Client: Which surface of the target does this binder cover? The target is a bacterial B12-binding domain-containing protein, and the design is a 79-residue helical minibinder.

Target: MGKKIRVVIAKPGLDGHDVGAKVVALALKDAGMEVIYTGLHRTIEEIVKTALEEDADVIGLSIYSGAHLPLSKKLMDNLKDKGISDKLILVGGNIPSGDISKLKSYGVTEVFPIGSKFEKIAAFIQERVSKNEE

Starting binder: SPYEEAIERLILYDWLYLARLLKKRGGKSEEIKELIYELYQEIATLEGKERKLQTLKEMDPEAYEIVRKAIEEVKRERQ

Computed backbone of the complex, before any changes:
């Protein structure tokens, strides 16, 4: 039986708008992935714990609040401290184009700002999880 | 505010996607219809709701009809 890609979608911090994260979750489920949406206001520590418990291939942060740089840095530091290097880290939401290179410098795998096509997000995950399993 | 502006852009993009997906499923999916309605509920005033739907209609009339019907259907179910 084939292994489904497992994705944790999370909204860290004080961001109160979660419908966008639910739509991304639906799009990834429609693409054949298993998606765990954490709900609102999870701490970085809770998100990493969920990703480990679910054996997730992907952690996706949905951030509209403007706190994407510090929250993403905190996530990457937490993963480094735990020795976790085998997961794809995606950041999406209200992300200014000028912040993308900074996010990637923290170790974020890819950034999907508002307006990114869901099919491209799904295809990126499918390609990259396939390569990492090899 | 930049947060409010981001939410405004999100609503239209997500409505367009959800309408396309609902069409692919033959108009059948309570999950998609509920999400369309949740986006509608994010708009605080009736005037704002009407403006956003009018913008959708100008962008994509077919998506507008799908979204409008889904909103009305969910409203009826919740009465």
């Amino acid at each position: 039986m084939g292994k489904k890609i497992r994705v944790v979608i999370a909204k860290p911090g004080l961001d109160g708008h979660d419908v966008g994260a639910k739509v991304v979750a639906l799009a990834l489920k429609d693409a054949g992935m298993e998606v765990i949406y954490t709900g609102l206001h999870r701490t970085i520590e809770e998100i990493v714990k969920t990703a480990l418990e679910e054996d997730a291939d992907v952690i996706g942060l949905s951030i509209y609040s403007g706190a994407h740089l510090p929250l993403s840095k905190k996530l990457m530091d937490n993963l480094k401290d735990k020795g976790i290097s085998d997961k794809l880290i995606l950041v999406g939401g209200n992300i200014p184009s000028g912040d993308i290179s900074k996010l990637k410098s923290y170790g974020v795998t890819e950034v999907f700002p508002i307006g990114s096509k869901f099919e491209k997000i799904a295809a990126f995950i499918q390609e990259r999880v396939s390569k990492n399993e090899e | 505010s930049p947060y409010e502006e981001a939410i405004e852009r999100l609503i239209l993009y997500d409505w367009l996607y959800l309408a396309r997906l609902l069409k692919k499923r033959g108009g059948k999916s309570e999950e998609i219809k509920e999400l369309i309605y949740e986006l509608y509920q994010e708009i605080a005033t009736l005037e704002g709701k009407e403006r956003k739907l009018q913008t959708l209609k100008e962008m994509d009339p077919e998506a507008y009809e799908i979204v409008r019907k889904a909103i009305e259907e969910v409203k009826r179910e919740r009465q």

Consultant: It covers a largely nonpolar helical face, including target V19, V23, L26, A27 and F118, and neighbouring loops carrying H17, Y64 and I114. Charged target residues such as D18, K22, D30 and E119 border it. All the structures and binding outcomes here are computed rather than measured. Each candidate makes swaps in the parent, meaning the best binder so far.

Client: Take Y13→N + Y17→T + E31→Q. Binder Y13 rests on target I114 and G115, Y17 covers target V23, A27 and F118, and E31 forms a salt bridge with target K29. Do these swaps loosen the hold?

Consultant: Yes, the predicted hold is reduced, and the candidate has no reliable placement. Small polar side chains probably cannot cover what the tyrosines do, but no single swap can be blamed.

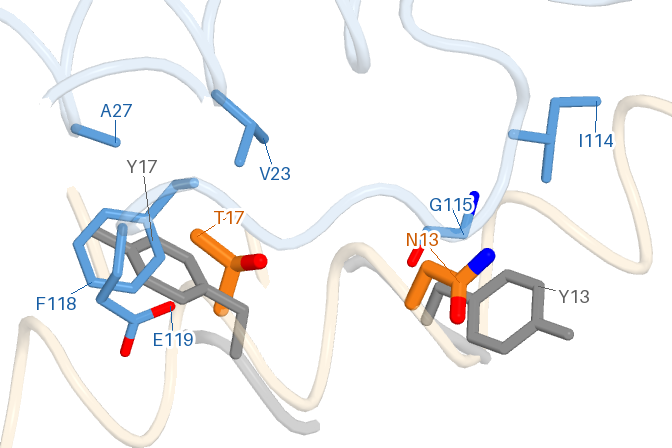
Binder Y17→T + Y13→N beside target V23, A27, I114, G115, F118 and E119, with old side chains gray, new ones orange and target residues blue. These views use one predicted model apiece and draw its polar contacts as dashes; a bond that most other predictions lack is treated as absent in the text.

Client: Binder I7, on the first helix, lies against target H17 and Y64. Is the I7→S candidate stronger or weaker than the parent?

Consultant: Weaker, by prediction, and how it sits is uncertain. Serine is likely too small and polar to fill the space against those rings.

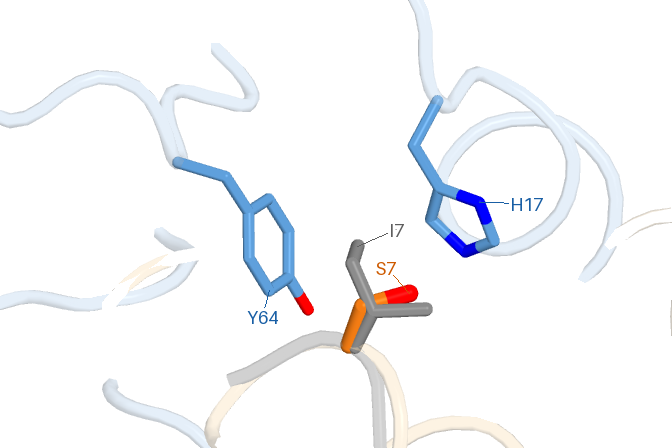
Binder I7→S beside target H17 and Y64.

Client: I7→N + Y17→L + E38→M revisits positions 7 and 17 and changes binder E38, which touches target V19 and pairs with target K22. Would dropping it mean missing a better binder?

Consultant: No, predicted binding declines. No dependable arrangement emerges, so lost nonpolar contact and a lost salt bridge are only possible explanations.

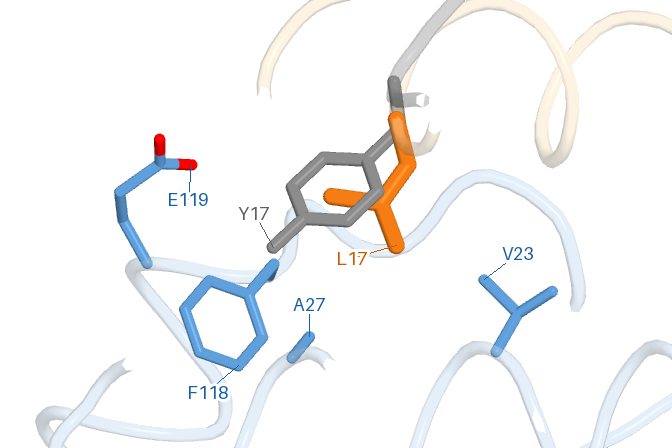
Binder Y17→L beside target V23, A27, F118 and E119.

Client: Binder L39, on the second helix, presses against target V19. Gain, loss or no change from L39→A?

Consultant: A predicted gain, and this becomes the parent. Alanine only grazes target V19, and binder E38 loses its contact there, but binder E42 gains a hydrogen bond to that valine's backbone. Removing bulk may let the helix settle into a better position.

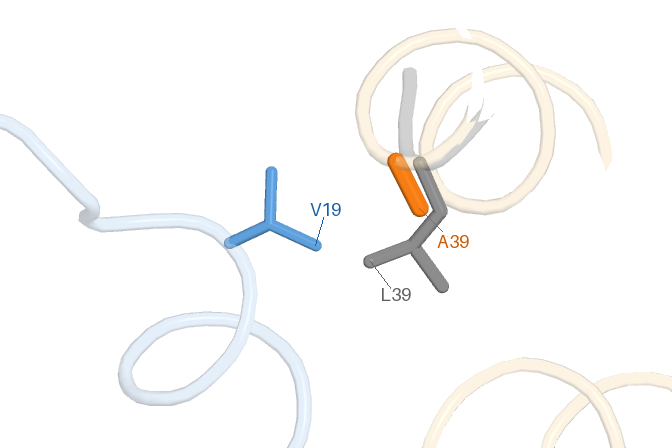
Binder L39→A beside target V19.

Client: What is your verdict on I7→T, replacing the isoleucine against target H17 and Y64?

Consultant: Unfavourable; computed binding goes down. Threonine keeps target H17 but loses Y64. It branches like isoleucine, so the missing length and added polarity are the likely problems.

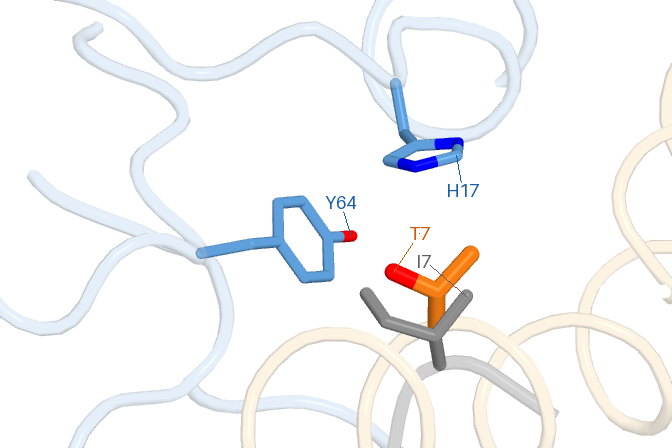
Binder I7→T beside target H17 and Y64.

Client: Binder D14, on the first helix, touches target V23. Does D14→H weaken the hold?

Consultant: No, the modelled hold is about the same, and the parent stays. Histidine reaches target V19 as well as V23. Meanwhile binder E42 loses its packing against target H17 and its bond to the V19 backbone, but escapes the like charge of target D18. These effects may cancel.

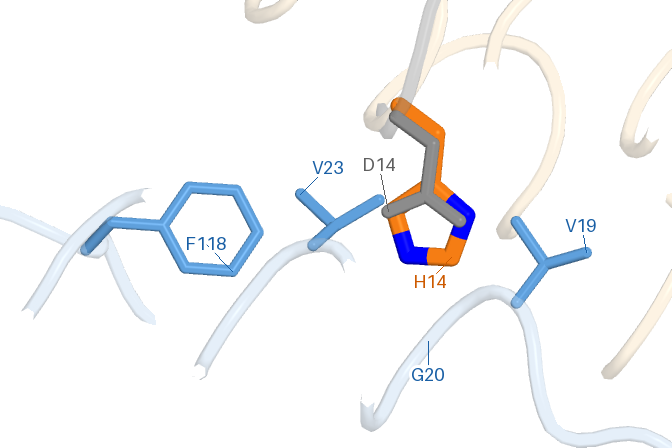
Binder D14→H beside target V19, G20, V23 and F118.

Client: Consider I7→V + R25→L + E31→H. Binder I7 meets target H17 and Y64, R25 pairs with target D30, and E31 here just brushes target L26 and K29. Stronger or weaker?

Consultant: Much weaker in the predictions. Valine retains only target H17, and neither L25 nor H31 on the binder keeps a steady contact. Losing both target Y64 and the salt bridge probably hurts, though their shares cannot be separated.

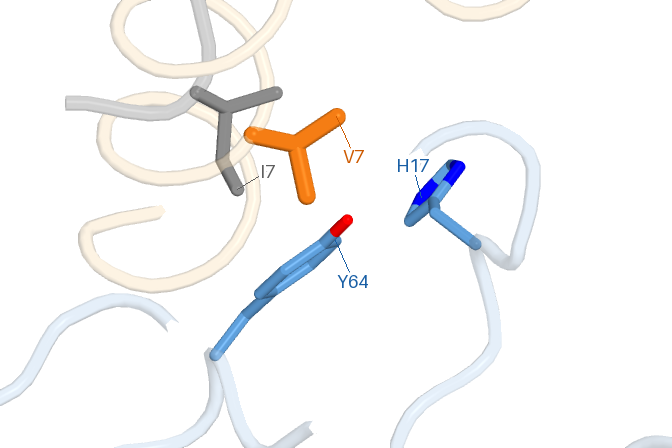
Binder I7→V beside target H17 and Y64.

Client: In D14→W + L18→Y + L21→R, the old binder residues at 14 and 18 touch target V23, while L21 touches target L26. Would skipping it overlook an improvement?

Consultant: No, expected binding falls sharply, with no trustworthy bound structure. Larger side chains may together crowd the target helix, and arginine brings charge to a nonpolar contact.

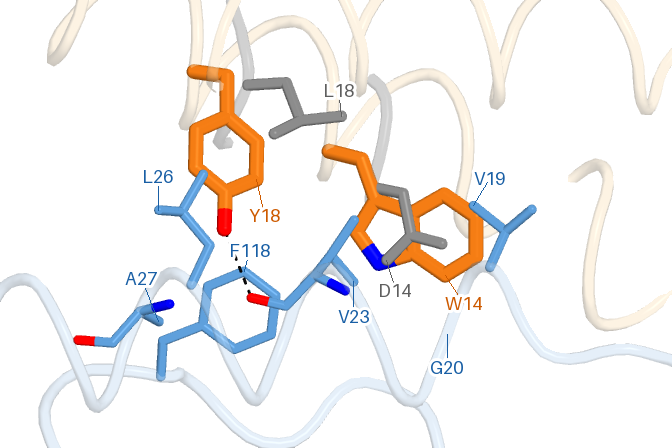
Binder D14→W + L18→Y beside target V19, G20, V23, L26, A27 and F118.

Client: Gain, loss or no change from L18→K alone, replacing that leucine against target V23?

Consultant: A large predicted loss, and the binder's position becomes uncertain. This swap isolates position 18, suggesting that it tolerates charge poorly. Burying lysine against valine would strip away its water without supplying an opposite charge.

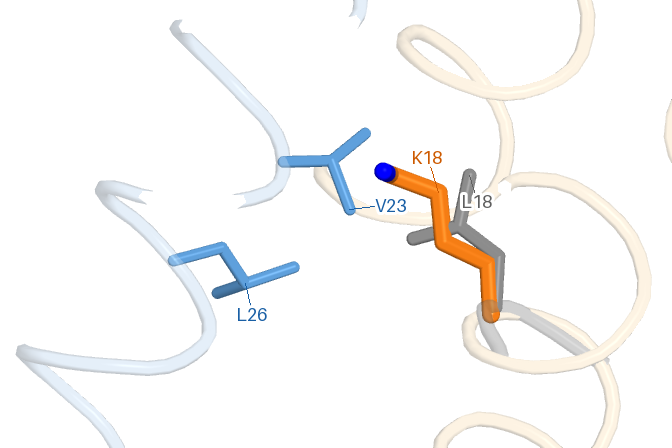
Binder L18→K, laid onto the parent's pose, beside target V23 and L26.

Client: How do you judge Y17→Q + L18→G + E38→D? Binder Y17 covers target V23, A27 and F118, and L18 shares target V23. Binder E38 pairs with target K22 near target D18.

Consultant: Very unfavourable; modelled binding drops steeply, and no clear docking remains. The candidate removes much nonpolar surface, and glycine tends to destabilise helices. Either could contribute, as could the shorter acid.

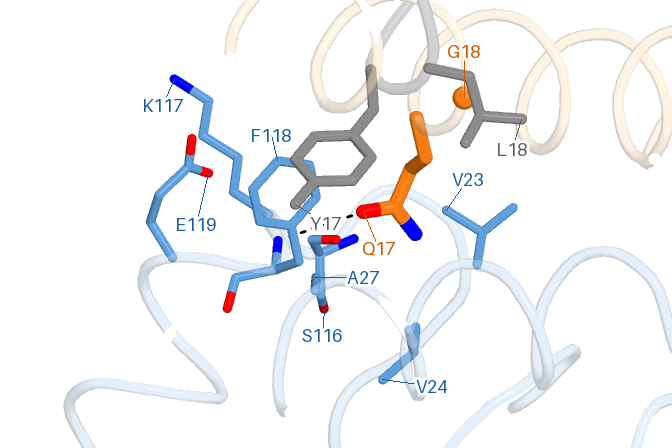
Binder Y17→Q + L18→G beside target V23, V24, A27, S116, K117, F118 and E119.

Client: Binder R20, on the first helix, makes a salt bridge with target E119. Does R20→H reduce the hold?

Consultant: No, the predicted hold is essentially unaffected, and the parent keeps arginine. Histidine makes no lasting contact, so this bridge seems to add little, as is common for charge pairs exposed to water.

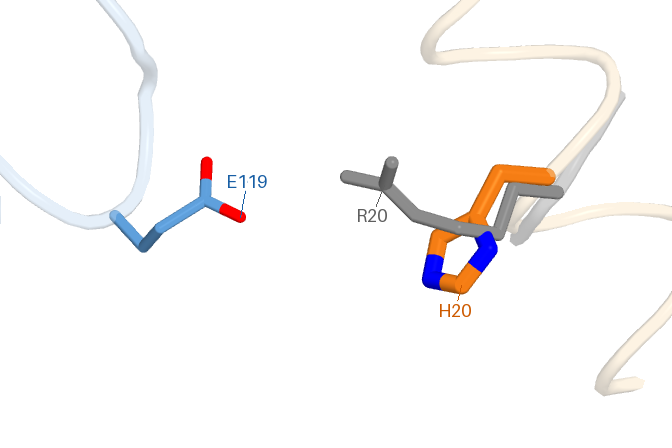
Binder R20→H beside target E119.

Client: Binder R9, on the same helix, only skims target I114. Is R9→K stronger or weaker?

Consultant: Neither; it is expected to bind equivalently and is not carried forward. Lysine lies more fully against target I114, but binder E42 loses its bond to the target V19 backbone, perhaps offsetting that.

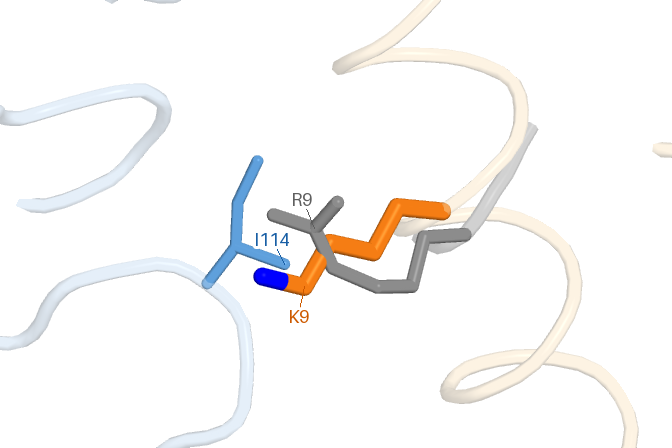
Binder R9→K beside target I114.

Client: I7→Y again replaces the isoleucine touching target H17 and Y64. Would leaving it out mean missing a better binder?

Consultant: No, computed binding declines. Tyrosine keeps target H17 but loses Y64, and binder E42 loses its bond to the target backbone. Since smaller residues also fare worse, isoleucine's particular shape probably matters.

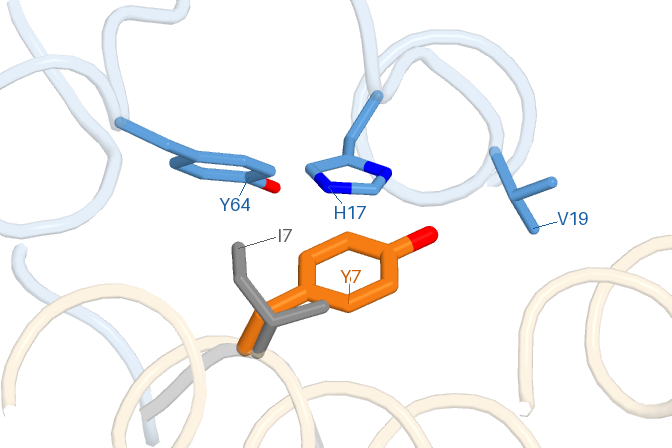
Binder I7→Y beside target H17, V19 and Y64.

Client: Gain, loss or no change from D14→I, replacing the aspartate against target V23?

Consultant: A large predicted gain, making this the parent, with L39→A retained. Isoleucine contacts target V19, V23 and F118. It likely helps by fitting this nonpolar patch while removing the cost of burying an acid.

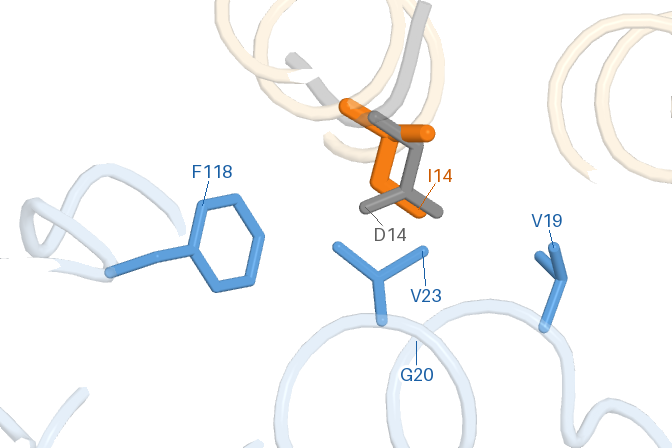
Binder D14→I beside target V19, G20, V23 and F118.

Client: What verdict goes to I14→V + E38→K + K52→V? Binder I14 has those contacts, E38 pairs with target K22 but sits near the negative target D18, and K52, on the third helix, has no steady contact.

Consultant: Favourable; predicted binding goes up, and all three swaps enter the parent. Binder V14 touches only target V23. Binder K38 lies along target D18, V19 and K22, forming a salt bridge with D18 while sitting near the positive K22. Binder V52 stays off the interface. Elsewhere, binder A39 settles against target V19, and binder E31 loses a bridge to target K29. The charge reversal plausibly helps, but no candidate isolates it.

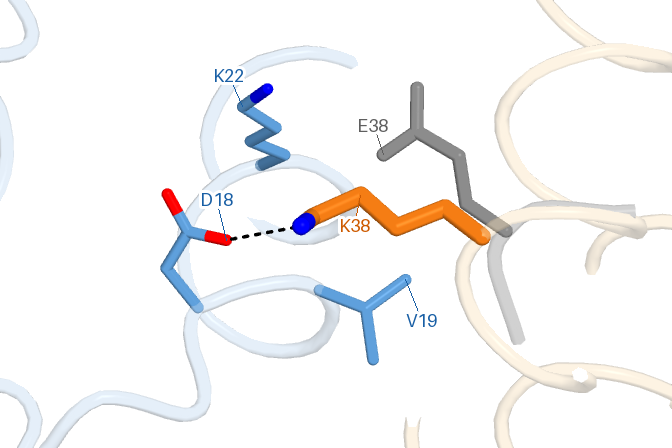
Binder E38→K beside target D18, V19 and K22.

Client: With binder V14 resting on target V23, does V14→M loosen the hold?

Consultant: Yes, the modelled hold is reduced. Yet methionine reaches target V19, V23 and F118, and binder L35 gains target L26, so the contacts do not explain the loss. Fixing a flexible side chain in place may carry a cost.

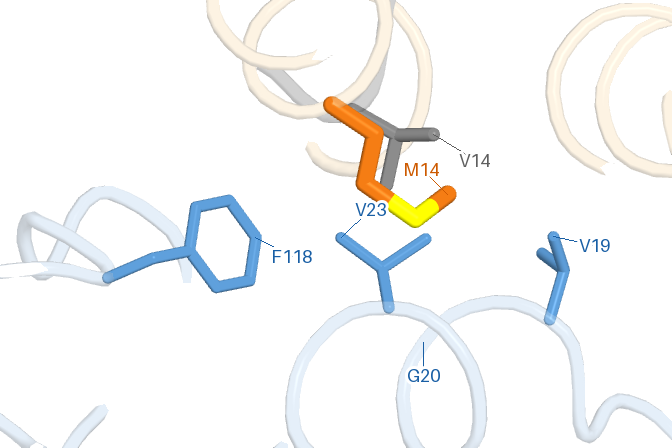
Binder V14→M beside target V19, G20, V23 and F118.

Client: Binder E31, on the second helix, now only grazes target L26. Is E31→I stronger or weaker than the parent?

Consultant: Neither; predicted binding is about equal, so the parent stays. Isoleucine finds no stable contact, suggesting that a nonpolar side chain has little to engage here.

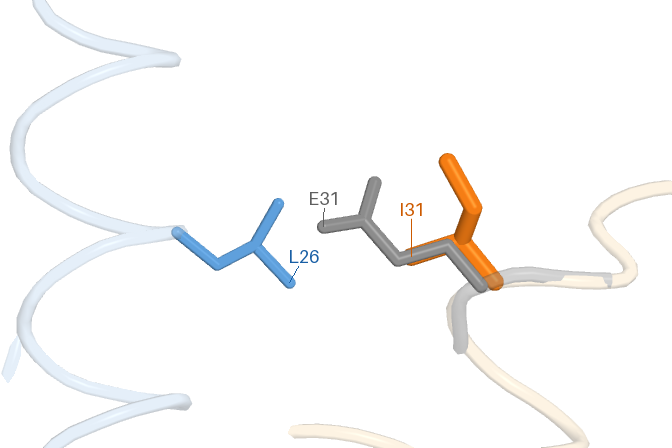
Binder E31→I beside target L26.

Client: Which design ranks highest overall?

Consultant: The one carrying D14→V + E38→K + L39→A + K52→V. It is predicted to bind far better than the start, and its interface is modelled with confidence.

Final binder: SPYEEAIERLILYVWLYLARLLKKRGGKSEEIKELIYKAYQEIATLEGKERVLQTLKEMDPEAYEIVRKAIEEVKRERQ

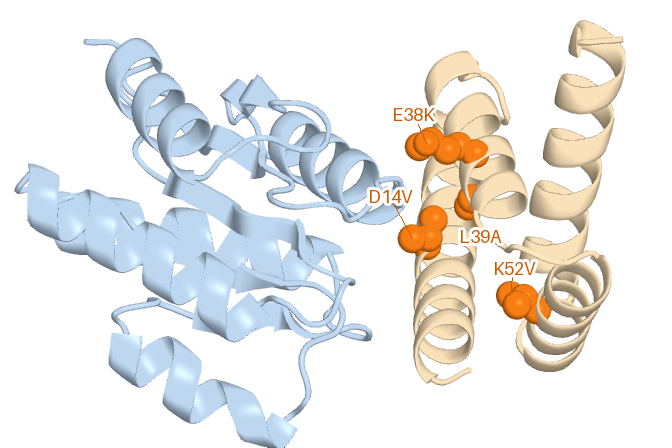
The whole final complex, with the target pale blue, the binder pale orange and the side chains that differ from the start as orange spheres.

Client: What does this target want from a binder?

Consultant: The predictions favour a closely fitted nonpolar face on the first helix. That means isoleucine at 7 against target H17 and Y64, a branched hydrophobic residue such as valine or isoleucine at 14, and leucine at 18 against target V23. Binder Y13, Y17 and L21 extend that face, though they are changed only in combinations. Binder Y3 and L10 also meet target Y64 but are never varied.

On the second helix, they favour a small alanine at 39 beside target V19, with binder E42 hydrogen bonding to target H17 and the backbone of target D18 and V19. Binder K38 pairs with target D18, and binder R25 with target D30, although neither pair's value is isolated. Binder positions 9, 20 and 31 look more forgiving.

The predictions argue against charge at binder 14 or 18, against smaller, polar or aromatic replacements at 7, and against enlarging several residues around target V23 at once. Extra contact alone is a poor guide, since methionine at 14 touches more of the target than valine and still ranks lower.